# An antibody interface on the helices of a CdiI domain

An arginine on a target helix stood out in the starting complex, pairing with a light-chain glutamate while a heavy-chain proline rested against it. The target was the CdiI immunity protein domain-containing protein of an unclassified Amycolatopsis, and the binder an antibody Fv. All structures and outcomes came from a predictive model, and real binding may differ.

Target: MPMSRHFEDFLTAYCAAEEDLTDTAKILRQHPDSELAQRVRAEIDTVISDRLLTLDDARRLMSRTFRTPAEAAEWLAARRVEWFGP

Starting Fv: VH: EVKLVESGGGLGQPGGSLRLSCATSGFKNRRATVNWARQPPGKALEWLGFIRFRPLRGTTEYSASVKGRFTISRDNSQGILYLQMNTLRAEDSATYYCARDLFGPLAYWGQGTSVTVSS VL: DVLMTQTPLSLPVSLGDQASISCRFSQSLVDSRFKSFVEWYLQKSGQSPKLLIYKFPPGDSGVPDRFSGSGSGTDFTLKISRVEAEDLGVYYCFQNGHLPYTFGGGTKLEIK

Modelled complex:
């Protein structure tokens, strides 16, 4: 099951290599009840656990390169902790 | 401060063409999918299609009612999108809106531009 | 394509009434991995549609607490606990889970 188009758009808009991820983290932490935060929170665990962020998607969506799907999932798991806490 | 402004509406002829513009500004992050929708006078809203950012290959999608006749594009200028309307029909008479897609929800809408196709 | 039925088409009310608007879909708009793919919009006369039951940082305004959305599977409901004059207009549901995306036919909330 692939990532939703909505989660793909989130990765492109807020997580691309040229974006300031500290700004992304501030937005999500400061507005946890926002539709943005709730939609990201709802899908991100599945994306991590099922390793839905493929190497091609990371390059295509974010201009980021990973060696394995597990590495991409670990990167995203670190972001989840930064955004929403453990 | 987020703003979308449609322009280019007016009177068209059946079988003719019009090009609408959607100027965007005030976005901290310009990497957003933009949708087009329309509303014929006194009728319901109709989703027409969207264009995604270039990292998503600039992918477009269209409703069946306009596929093959309308084209959504982004020009080389930042923040301007187009709806190219070809093979116009009377049924295309409507107010046309562009809206910023925030991961599904259409959170920001322009004021609309009116298109009338004479019968 | 996902077929959608929005009811009622017209909803006459008195101020202070409770109002309920429904959308039903031919396919589920809920995924166990995702939030609902259904949103509600209000369009007041002469204005652009405005997203309801939504908060987006920064610069977005919230909607009053008297609005609530609910639903599961194929059936979704927007409720207004006590209708105020500013709530009058045409309500649309919108699905963005399946291409092509679709709006409902609209519900006009108006004074009796």
């Amino acid at each position: 099951m692939p990532m939703s188009r909505h989660f793909e758009d989130f990765l492109t808009a807020y997580c691309a290599a040229e974006e300031d991820l500290t700004d992304t983290a501030k937005i999500l932490r400061q507005h946890p009840d926002s539709e943005l935060a709730q939609r990201v929170r709802a899908e991100i665990d599945t994306v991590i656990s099922d390793r839905l962020l493929t190497l091609d998607d990371a390059r295509r969506l974010m201009s980021r390169t990973f060696r394995t799907p597990a590495e991409a999932a670990e990167w995203l798991a670190a972001r989840r902790v930064e955004w929403f806490g453990p | 401060e987020v703003k979308l402004v449609e322009s280019g509406g007016g009177l068209g002829q059946p079988g003719g063409s019009l090009r609408l513009s959607c100027a965007t500004s005030g976005f901290k992050n310009r990497r957003a999918t933009v949708n087009w929708a329309r509303q014929p006078p006194g009728k319901a809203l109709e989703w027409l299609g969207f264009i995604r950012f270039r990292p998503l290959r600039g992918t477009t999608e269209y409703s069946a009612s306009v596929k093959g006749r309308f084209t959504i594009s982004r020009d080389n200028s930042q923040g301007i999108l187009y709806l190219q309307m070809n093979t116009l029909r009377a049924e295309d008479s409507a107010t046309y809106y562009c809206a910023r897609d925030l991961f599904g929800p259409l959170a920001y809408w322009g004021q609309g531009t009116s298109v009338t196709v004479s019968s | 394509d996902v077929l959608m039925t929005q009811t009622p088409l017209s909803l006459p009310v008195s101020l202070g009434d409770q109002a309920s608007i429904s959308c039903r879909f031919s396919q589920s708009l809920v995924d166990s991995r995702f939030k609902s793919f259904v949103e509600w919009y209000l369009q007041k006369s002469g204005q652009s549609p405005k997203l309801l039951i939504y908060k987006f940082p920064p610069g977005d305004s919230g909607v009053p607490d008297r609005f609530s959305g609910s639903g599961s599977g194929t059936d979704f409901t927007l409720k207004i606990s006590r209708v105020e004059a500013e709530d009058l207009g045409v309500y649309y549901c919108f699905q963005n889970g399946h291409l092509p995306y679709t709006f409902g036919g609209g519900t006009k909330l108006e004074i009796k």

Numbering runs sequentially along each chain. Binder residues are marked HC (heavy chain) or LC (light chain), and unmarked residues are the target's. Each variant was built on and compared with the reference, the best design up to that point.

## The loops around His6 and Arg39

The first variant combined HC F53Y/F103W with LC L99F. HC Phe103 had lain against His6, Phe10, Tyr14, Leu36 and their neighbours, HC Phe53 had grazed Thr12, and LC Leu99 had met Arg5. It ranked far lower, with no reliable pose. The enclosed HC103 site may lack room for tryptophan, though that replacement was not isolated.

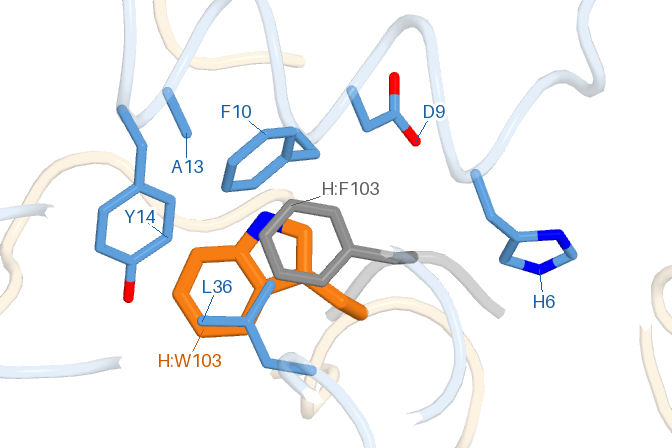
HC F103W near His6, Phe10, Tyr14 and Leu36, with the old side chain gray, the new one orange and target residues blue. In every panel, a dashed line is a polar contact in that particular model; some don't hold up in repeat predictions, and the text doesn't count them.

LC S36N replaced a CDR-L1 serine that only brushed Arg39. Predicted affinity was higher, and this became the reference. LC Asn36 hydrogen-bonded to Arg39 through its backbone, while LC Lys35 lost its bond to Gln38. The asparagine may therefore have acted by adjusting the loop's shape.

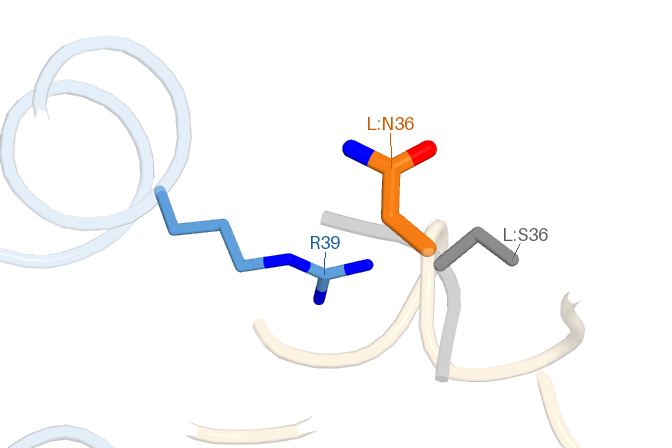
LC S36N beside Arg39.

HC R31V/F53M was paired with LC N96T. HC Arg31 had formed salt bridges with Glu18 and Glu19, HC Phe53 had no stable contact, and the LC Asn96 backbone had bonded to His6. The predicted loss was large, and the model found no convincing complex. Removing a positive charge from beside an acidic loop plausibly contributed.

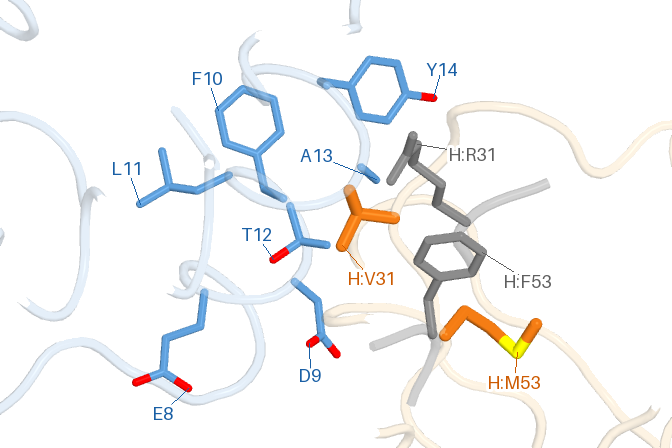
HC R31V/F53M near the stretch from Glu8 to Tyr14, laid onto the earlier pose.

HC L102D put a charge in place of a CDR-H3 leucine with no lasting target contact. This was expected to hurt. The aspartate found no partner, and the pose shifted, separating HC Arg52 from Glu8 and HC Pro105 from Arg39. Those losses may have outweighed new contacts to Tyr14 and Asp9.

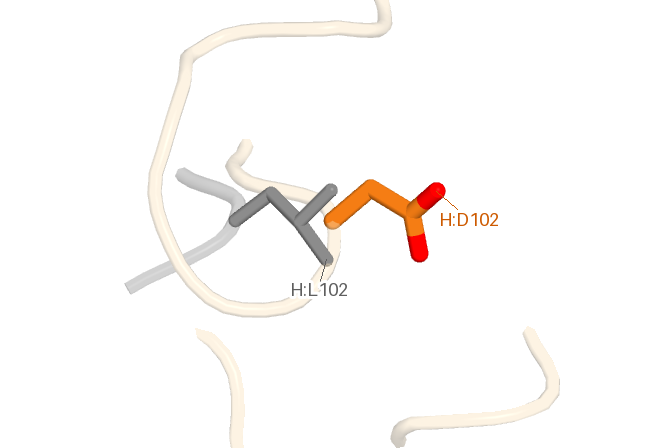
HC L102D, with the old binder laid onto the new pose and no target residue near enough to draw.

## The rim of the site and CDR-H3

HC R31L/L56P came with LC D31N/N96A. HC Arg31 had engaged the acidic loop, HC Leu56 had touched Leu61, LC Asp31 had skimmed Met1, and LC Asn96 had contacted His6. By the model, this variant was far less likely to bind, and its placement was uncertain. The HC31 salt bridges were again forfeited, although proline could also have distorted CDR-H2.

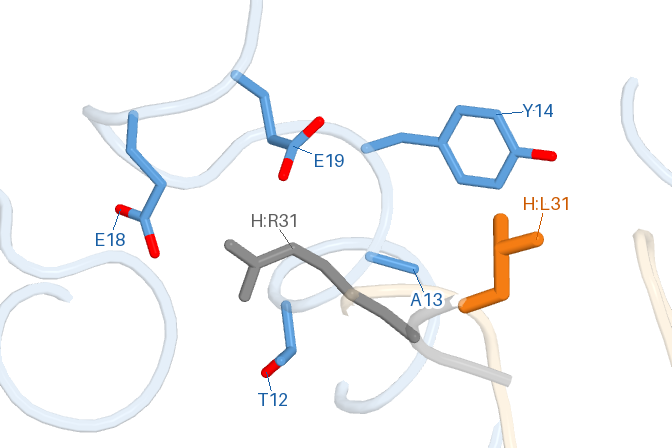
HC R31L near Glu18 and Glu19, laid onto the earlier pose.

HC R57G was joined to LC R33N/F56V. HC Arg57 had sat near the like-charged Arg60, LC Arg33 had contacted Met1, Pro2 and Thr46, and LC Phe56 had lightly touched Ser34 and Glu35. The combination ranked far lower and gave no dependable pose. The old contacts did not reveal which replacement was responsible.

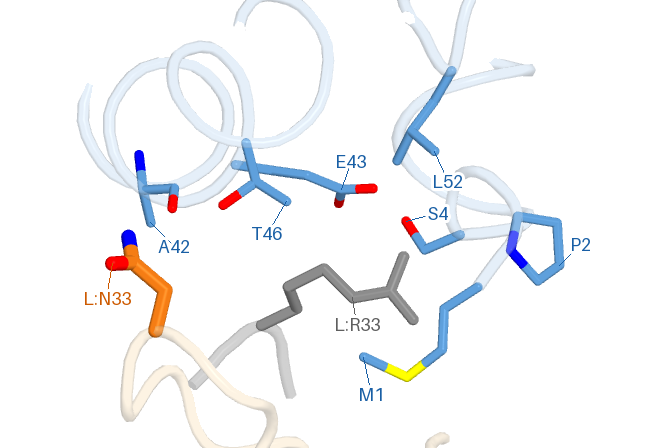
LC R33N near Met1, Pro2 and Thr46, laid onto the earlier pose.

HC L102D and LC R33N returned together with HC P105M, which replaced the proline resting on Arg39. HC Leu102 had been unengaged, and LC Arg33 had reached the target's N-terminus and Thr46. A large predicted gain made this the reference. HC Met105 spanned Glu35 and Arg39, HC Asp102 hydrogen-bonded to Tyr14, and HC Phe27 settled against Tyr14, Asp23 and Ile27. LC Asn33 had no stable contact. The longer, more flexible methionine may have let CDR-H3 reseat so that the aspartate found a partner, but only the combination could be credited.

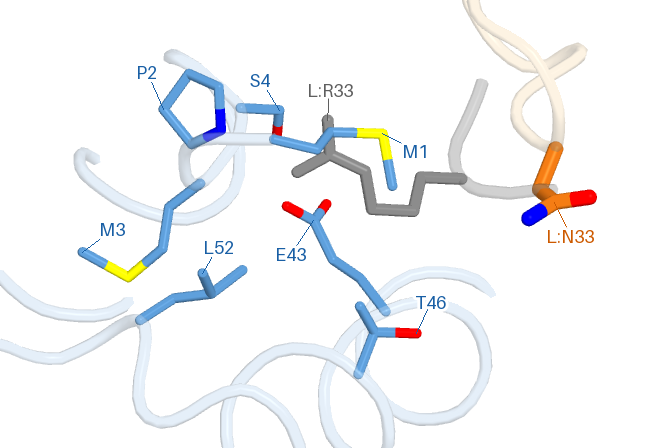
LC R33N near Met1, Pro2 and Thr46.

## The heavy chain along Asp9 and Tyr14

HC K28R/R52E was combined with LC N36D. HC Lys28 had contacted Tyr14, Glu19 and the Asp20 backbone, HC Arg52 had formed salt bridges with Glu8 and Asp9, and LC Asn36 now only grazed Arg39. Predicted affinity was much lower. HC Arg28 retained only Tyr14, and HC Glu52 faced Asp9, so attraction had probably given way to repulsion.

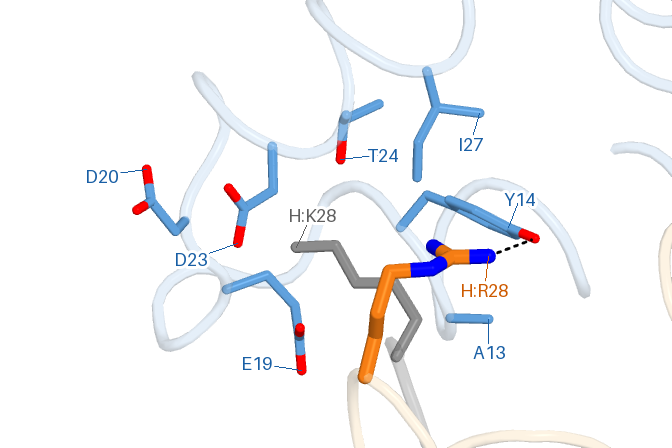
HC K28R near Tyr14, Glu19 and Asp20.

HC F53H/P55L/D102I altered residues that had touched Thr12, Arg60 and Tyr14, respectively. It ranked lower. HC His53 kept Thr12, and the HC Leu55 backbone bonded to Arg60. HC Ile102 lay against Tyr14 but could not hydrogen-bond to its hydroxyl, and HC Phe27 lost its packing. Either loss could have contributed.

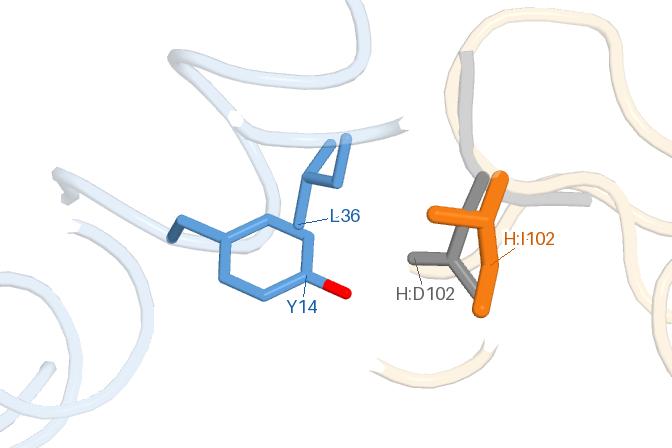
HC D102I near Tyr14 and Leu36.

HC L56V shortened a CDR-H2 leucine that by then had no persistent contact. The ranking was essentially unchanged, and the reference stood. The valine only skimmed Leu61, apparently too lightly to matter.

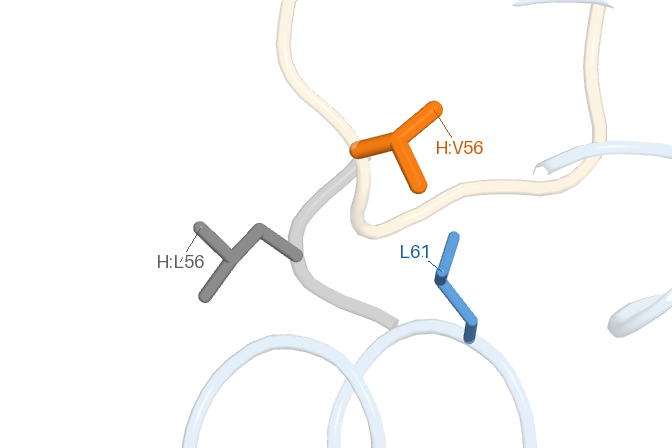
HC L56V near Leu61, with the old binder laid onto the new pose.

## Contacts across both chains

HC K28G/F50D accompanied LC Y54T/N96T. HC Lys28 had held Tyr14, Glu19 and Asp20, HC Phe50 had lain on Arg5, LC Tyr54 on Glu35, and LC Asn96 on His6. The result was a predicted loss. HC Asp50 formed a salt bridge with Arg5 and LC Thr96 bonded to His6, but HC Gly28 and LC Thr54 lost touch with the target. The new polar bonds seemingly did not make up for the larger side chains removed.

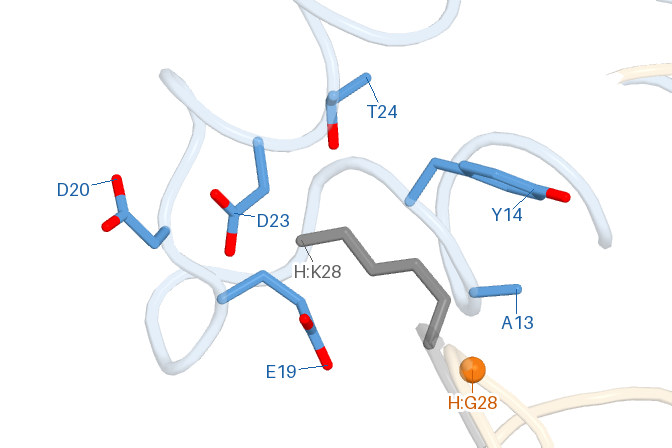
HC K28G near Tyr14, Glu19 and Asp20.

HC F27Y/R52D was made with LC N36Q/G59L. HC Phe27 had packed against Tyr14, Asp23 and Ile27, HC Arg52 had paired with Glu8 and Asp9, and LC Asn36 and LC Gly59 had brushed Arg39 and His31, respectively. This ranked far lower, and no trustworthy pose emerged. An acid at HC52 was again a likely cause, although both such variants also changed LC36.

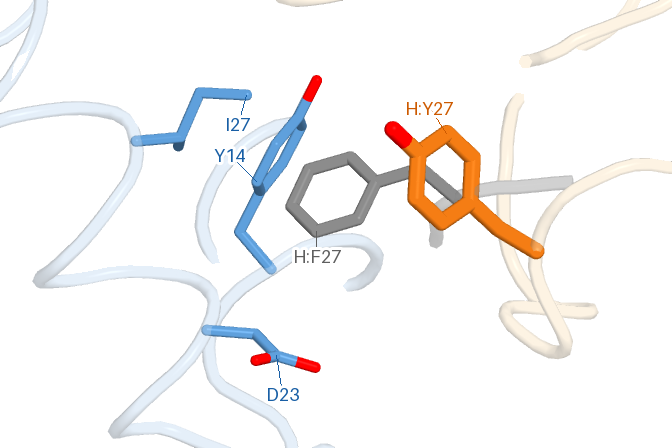
HC F27Y near Tyr14, Asp23 and Ile27, laid onto the earlier pose.

LC G97L added a side chain at a CDR-L3 position with no regular contact. Predicted affinity stayed about level, so the reference was kept. The new bond to Arg5 came from the backbone, suggesting that the leucine side chain added little.

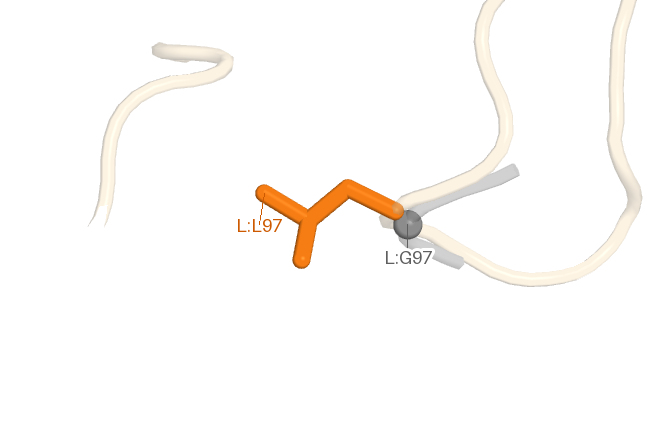
LC G97L, with no target residue near enough to draw.

HC L56V reappeared with LC F34G/K35N/N96S. Of the old residues, only LC Asn96 had kept a steady contact, with His6. The set was expected to help and became the reference. HC Val56 now packed against Asp57, Arg60 and Leu61, LC Asn35 bonded to the Arg39 backbone, and LC Asn33 reached Glu43 and Thr46. LC Gly34 made no contact, while LC Ser96 preserved the backbone bond to His6. Since HC L56V alone had been neutral, the light-chain replacements probably mattered, perhaps by letting a less bulky CDR-L1 approach the helix.

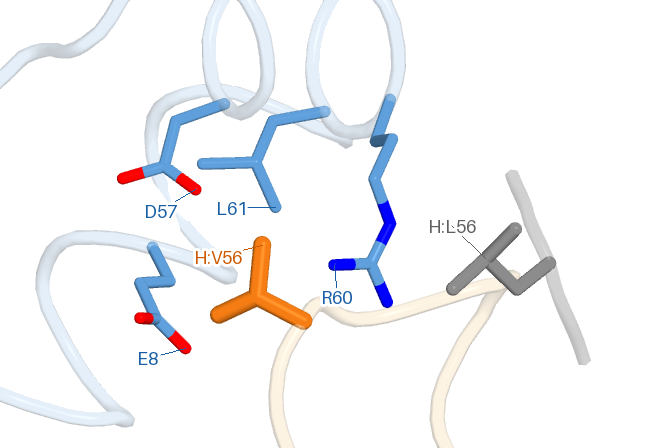
HC L56V near Asp57, Arg60 and Leu61, with the old binder laid onto the new pose.

HC R31D reversed the charge of a residue that had packed against Thr12 and Ala16 and formed a salt bridge with Glu18. By the model, binding became less likely. HC Asp31 kept Thr12 but faced the like-charged Glu18, and HC Phe27 lost Asp23 and Ile27. This single replacement supported a preference for positive charge here, consistent with the earlier valine and leucine variants.

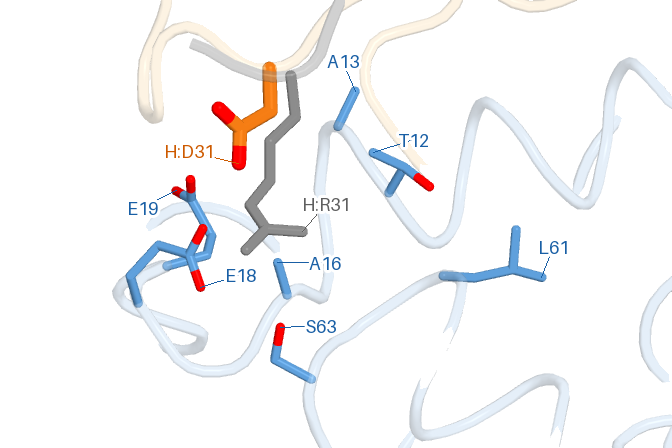
HC R31D near Thr12, Ala16 and Glu18.

## What the target favors

The best design carried HC L56V/L102D/P105M and LC R33N/F34G/K35N/S36N/N96S. It ranked far higher than the start, and its interface was predicted with confidence.

Final Fv: VH: EVKLVESGGGLGQPGGSLRLSCATSGFKNRRATVNWARQPPGKALEWLGFIRFRPVRGTTEYSASVKGRFTISRDNSQGILYLQMNTLRAEDSATYYCARDDFGMLAYWGQGTSVTVSS VL: DVLMTQTPLSLPVSLGDQASISCRFSQSLVDSNGNNFVEWYLQKSGQSPKLLIYKFPPGDSGVPDRFSGSGSGTDFTLKISRVEAEDLGVYYCFQSGHLPYTFGGGTKLEIK

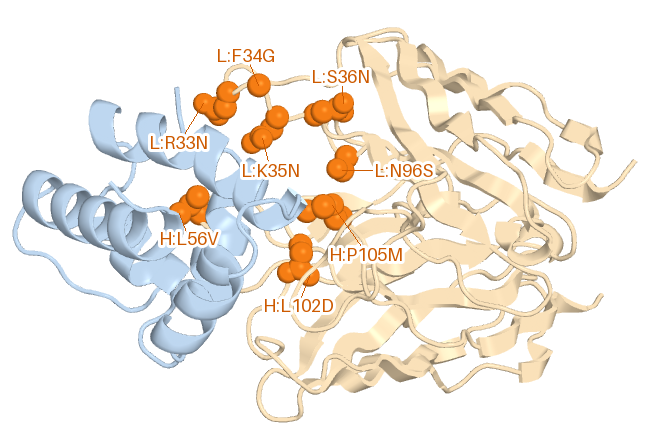
The final complex, with the target pale blue, the binder pale orange and side chains differing from the start as orange spheres.

The predictions favored a hydrophobic centre, with HC Phe103 among His6, Phe7, Phe10, Leu36, Arg39 and Val40, and HC Met105 across Glu35, Leu36 and Arg39. HC Asp102 suited Tyr14, but helped only as part of a combination. Arg39 was met by the charge of LC Glu39, the ring of LC Phe37 and hydrogen bonds from a CDR-L1 rich in small polar residues. His6 took backbone bonds from HC Gly104 and LC Ser96.

Along the acidic flank, the model favored basic side chains: HC Arg52 for Glu8 and Asp9, HC Arg31 for Glu18, and HC Lys28 for Glu19, with HC Phe27 packing nearby. The clearest thing to avoid was an acid at HC31. Acids at HC52, removal of the HC28 lysine and a larger ring at HC103 also appeared unfavorable, though each was tested only alongside other replacements.